Helical minibinder variants against a Microcoleus Uma2 family endonuclease

The target is a Uma2 family endonuclease from an unclassified Microcoleus, or possibly one domain of it.

Target sequence: MKIQGTDYATAIVLIQKLLEKLLGDEVLVRVELPIQLGDAQAKPSIAVVMPDALRYTDRHPIASEIYLLIEIVDGTLQNDCETQGDIYAASQIDDFWVLDIHQRQLHVFREPSDDGYRSQMILSEDSTVALSAFSKCTFCVREMLQAVAAL

Starting design, a 90-residue minibinder: MTEKELARRHFREHVRDEKPFLKELYREANAEFERRLEALAREQGIPPEEVSEEALRALYKEVRAEADRRIARFDRAYARRYERELRRLR

The site on the target includes a loop around M50 to R59, the helical residues S64 and E65, and a polar patch formed by Q92, D94 and D114. The binder meets it mainly through helix 1, with helix 2 reaching the loop. All structures and binding outcomes here are computational predictions, and none is measured experimentally. Each step modifies the template, meaning the best design so far, and is compared with it. Substitutions are always in the binder.

Step 1. Y60→H replaces a helix 2 tyrosine that hydrogen-bonds to target D52 and rests against D52, A53 and L54. The variant comes out behind in the prediction and is set aside. Histidine keeps the hydrogen bond but no longer packs against D52, and binder Y26 loses its bond to target R59. The smaller ring may cover the loop less well.

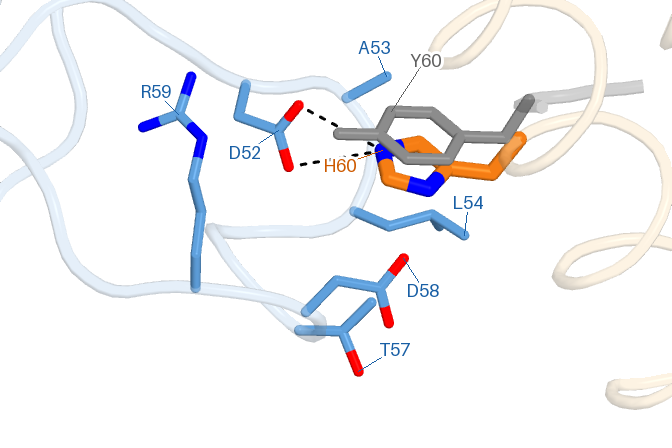
Y60→H beside target D52, A53 and L54, with the old side chain gray, the new one orange and target residues blue. In every panel, a dashed line is a polar contact in that particular model; only those that persist from model to model count as bonds in the text.

Step 2. F11→T changes a helix 1 phenylalanine that only grazes target A90 and Q92. The substitution is predicted to be neutral, and the template stays. Threonine makes no lasting target contact, which suggests that the ring contributes little in this design.

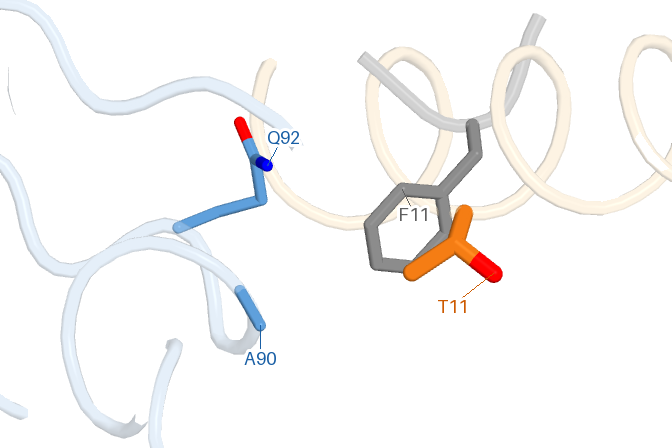
F11→T near target A90 and Q92.

Step 3. F11→K puts a positive charge in place of the same ring at the edge of target A90 and Q92. Predicted binding is about the same, so F11 remains. Lysine merely brushes A90, probably too lightly to matter.

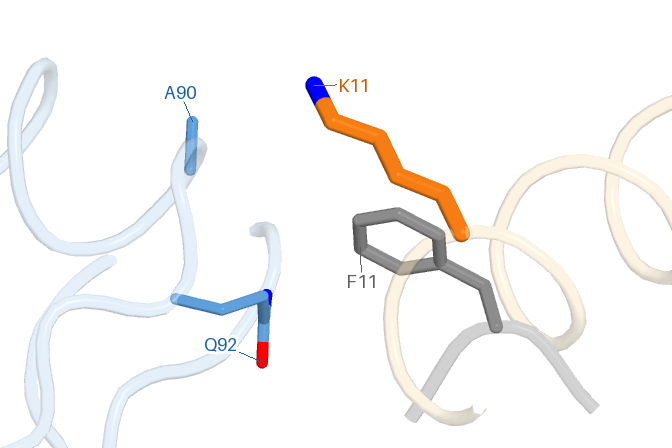
F11→K near target A90 and Q92.

Step 4. N30→L replaces a helix 1 asparagine that hydrogen-bonds to the backbone of target P51. The variant is a far poorer predicted binder and is dropped. It has no reliably modelled position on the target. Leucine is similar in size but its side chain cannot donate a hydrogen bond, a likely cause of the loss.

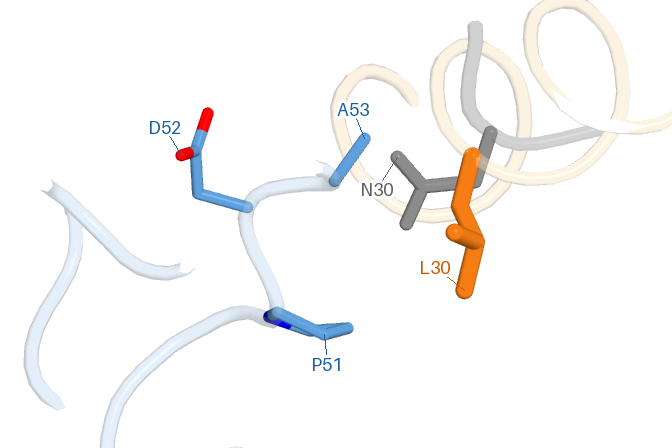
N30→L overlaid on the template's pose, with target P51, D52 and A53.

Step 5. Y60→H + R64→F alters helix 2, where Y60 lies against target D52, A53 and L54, and binder R64 presses against the like-charged target R59. The pair outperforms the template in silico, and both substitutions are carried forward. H60 bonds to target D52 and contacts L54, while F64 rests on target D52. Binder Y26 gains a hydrogen bond to target R55, and binder K23 reaches target Y67. Since Y60→H alone is unfavorable, the gain appears to come from R64→F, at least alongside H60, plausibly through relief of charge repulsion.

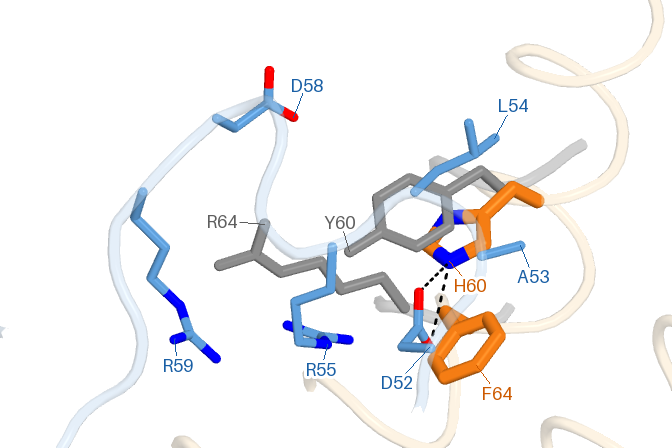
Y60→H + R64→F with target D52, L54, R55 and R59.

Step 6. K23→R exchanges a helix 1 lysine lying against target M50 and Y67. The result is expected to be a stronger binder and becomes the template. Arginine keeps those contacts, reaches target F134, and hydrogen-bonds to Y67 and the backbone of A133. Its longer reach and flat guanidinium group probably suit a patch offering both aromatic surface and hydrogen-bond acceptors.

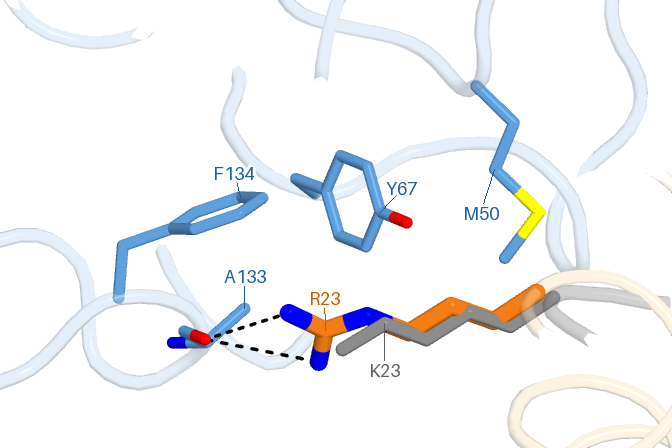
K23→R with target M50, Y67, A133 and F134.

Step 7. V15→H + Y26→N changes helix 1. The valine sits against target A63, S64 and Q92, while the tyrosine covers target M50 and hydrogen-bonds to R55, R59 and E65. The pair comes out far behind in the prediction and is not kept. No dependable bound arrangement emerges. Histidine may crowd the valine's space and asparagine may fall short of the tyrosine's partners, but their effects cannot be separated.

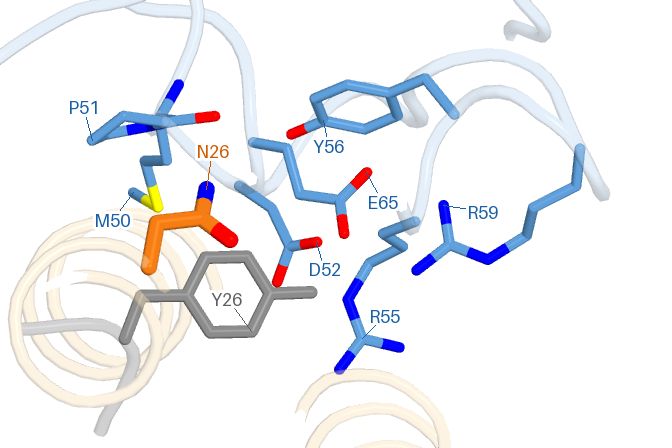
Y26→N overlaid on the template's pose, with target M50, R55, R59 and E65.

Step 8. F11→A removes a ring that, in this template, leans on target S91. The substitution is predicted to be strongly deleterious, so F11 stays. The binder's placement becomes uncertain. Threonine and lysine are tolerated in the starting design, so either the ring matters more in this template or alanine is too small. The contacts do not settle which.

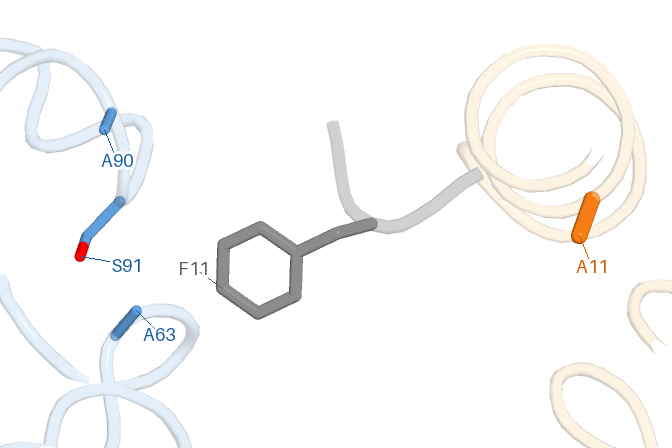
F11→A overlaid on the template's pose, with target A63, A90 and S91.

Step 9. A67→P changes a helix 2 alanine with no persistent target contact. The variant is a better predicted binder and takes over as the template. Proline also stays off the target, but binder F11 now reaches target G38 and binder R16 meets target Q92, while binder R8 stops packing against target D114. Proline often bends a helix and might adjust how the binder sits, though no direct contact explains the gain.

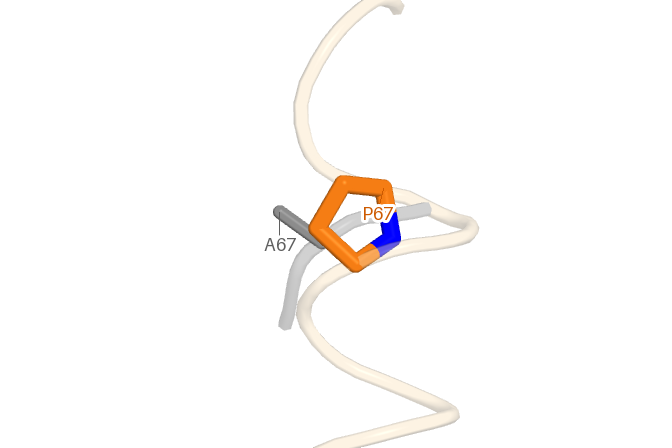
A67→P, with no target residue close enough to be drawn.

Step 10. K19→Y + R23→Y replaces basic residues on helix 1. K19 forms a salt bridge with target D94, bonds to the Q92 backbone and touches S64; binder R23 bonds to target Y67 and the A133 backbone. The variant underperforms badly in silico and is discarded. It cannot be placed on the target with confidence. Losing positive charge and flexible hydrogen-bond donors is a plausible cause, although neither substitution is tested alone.

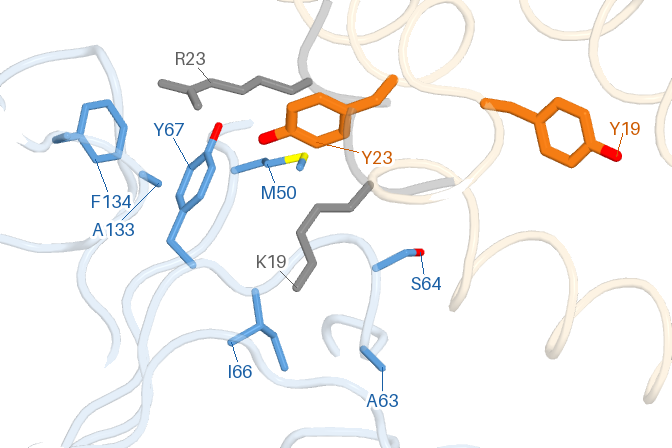
K19→Y + R23→Y overlaid on the template's pose, with target M50, S64, Y67, A133 and F134.

Step 11. F64→Y adds a hydroxyl to a helix 2 ring that now only skims target D52 and R55. This design is expected to be a weaker binder, and F64 is retained. Tyrosine bonds to target D52 and packs against R55, and binder Y26 regains its bond to target R59. However, binder R12 and R16 lose packing against target D114 and Q92, respectively. The local gains may come at the expense of the other end of the interface.

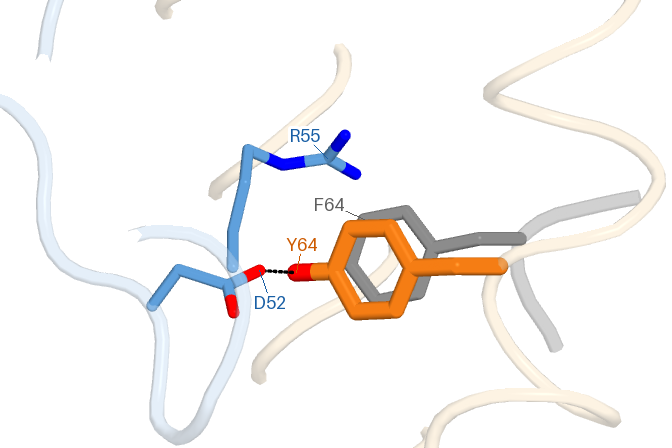
F64→Y with target D52 and R55.

Step 12. D68→W replaces a helix 2 aspartate that forms a salt bridge with target R55. The prediction puts the variant far behind, leaving the template unchanged. Tryptophan finds no stable contact, and binder F11, R12 and R16 lose some packing. Removing the charge pair probably hurts, and the bulky ring may also shift the binder.

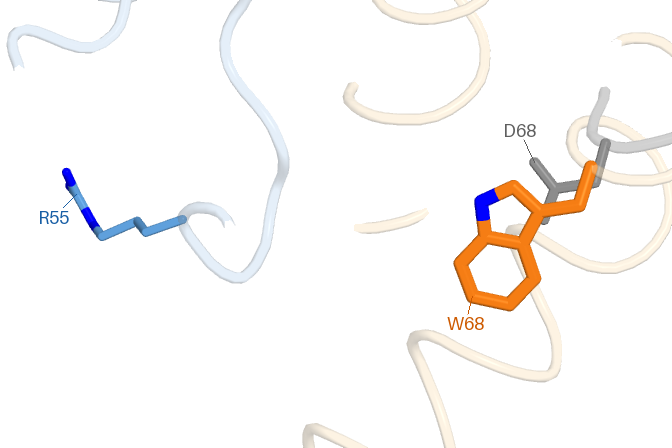
D68→W with target R55.

Step 13. Y26→E swaps out the helix 1 tyrosine that lies against target M50, R55 and E65 and hydrogen-bonds to R55 and E65. A much weaker binder is expected, so Y26 stays. The modelled complex is too uncertain to assign contacts. Glutamate could in principle pair with target R55, but it lacks the ring and may repel E65.

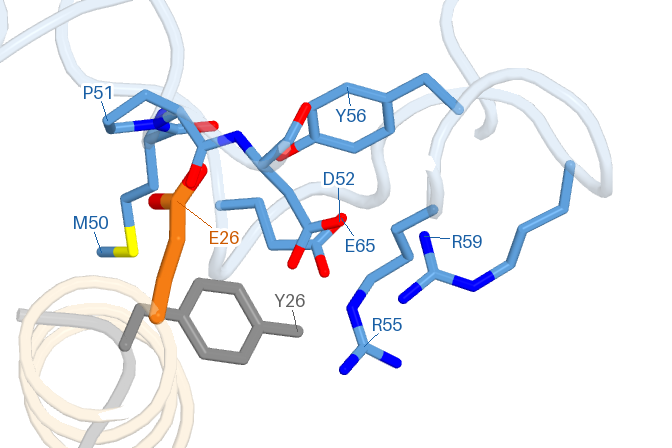
Y26→E overlaid on the template's pose, with target M50, R55 and E65.

Step 14. E18→R + Y26→L changes a helix 1 glutamate bonded to target S64, along with the tyrosine spanning target M50, R55 and E65. The combination is predicted to be strongly deleterious and is not adopted. Arginine preserves the bond to target S64, whereas leucine only grazes M50. Together with step 13, this points toward loss of the tyrosine, though the charge reversal may contribute.

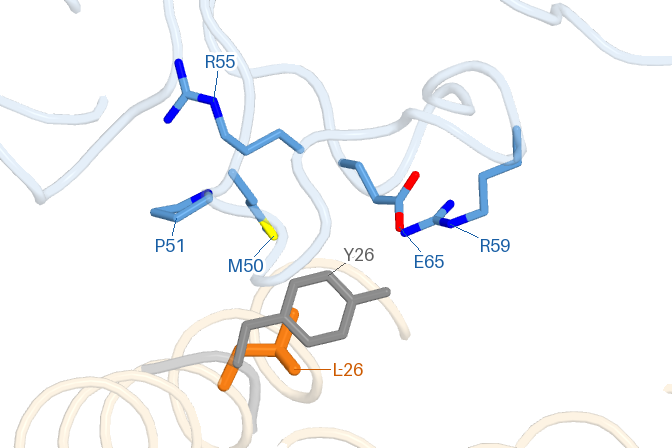
Y26→L with target M50, R55 and E65.

Step 15. F11→A is applied to the template containing P67, where the ring contacts target G38 and S91. The variant underperforms by a wide margin in silico and is dropped. As in step 8, no reliable binding mode appears, consistent with a methyl group being unable to replace the ring's packing.

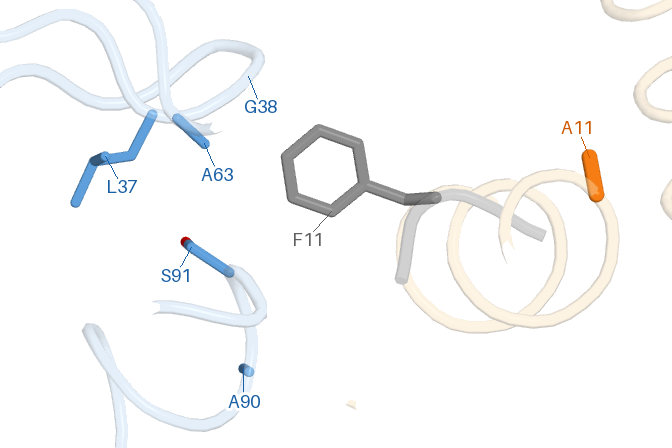
F11→A overlaid on the template's pose, with target L37, G38 and S91.

Step 16. L22→F enlarges a helix 1 leucine seated against target M50 and S64. It yields a far poorer predicted binder, and L22 is kept. Phenylalanine adds contacts with target I62 and E65, and binder R23 and N30 gain bonds to the target backbone, but binder V15 and E18 lose hold of target S64. The larger ring may wedge that part of the helix away.

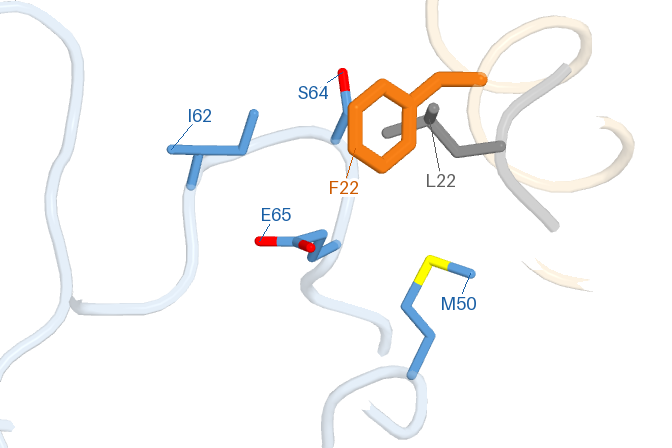
L22→F with target M50, I62, S64 and E65.

The best design overall is the template from step 9, carrying K23→R + Y60→H + R64→F + A67→P. It comes out far ahead of the start in the prediction, and its interface is modelled with confidence.

Final sequence: MTEKELARRHFREHVRDEKPFLRELYREANAEFERRLEALAREQGIPPEEVSEEALRALHKEVFAEPDRRIARFDRAYARRYERELRRLR

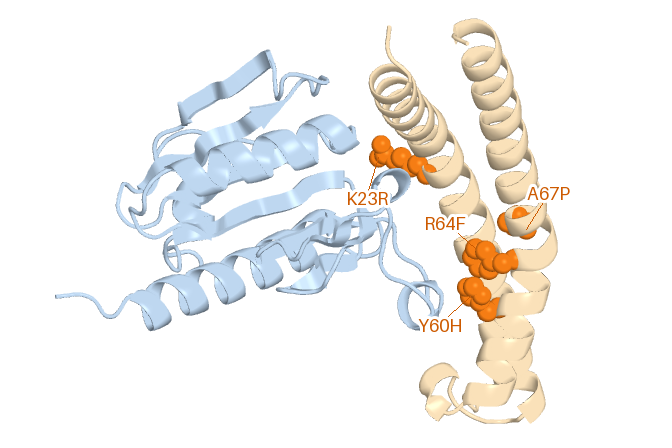
The final complex, with the target pale blue, the binder pale orange and side chains that differ from the start as orange spheres.

The predictions favor an interface carried by binder helix 1. Position 26 suits a tyrosine that covers target M50 and bonds to R55 and E65. Binder position 23 prefers arginine to lysine, reaching target Y67, A133 and F134. Asparagine at 30 supplies a bond to the target backbone, leucine fits 22 better than phenylalanine, and phenylalanine at 11 is worth keeping in the improved templates. Binder V15, E18 and K19 engage target S64, with K19 also pairing with target D94, though these are varied only in combinations. Binder R12 pairs with target D114 and is untested.

On helix 2, the predictions favor phenylalanine at 64 over arginine or tyrosine, proline at 67, and aspartate at 68 opposite target R55. Binder H60 is carried along without evidence of a benefit of its own. The predictions argue against positive charge beside target R59, alanine at binder position 11, extra bulk at 22, and hydrophobic replacements for binder N30 or D68. New local contacts can accompany poorer predicted binding when contacts elsewhere along helix 1 are lost.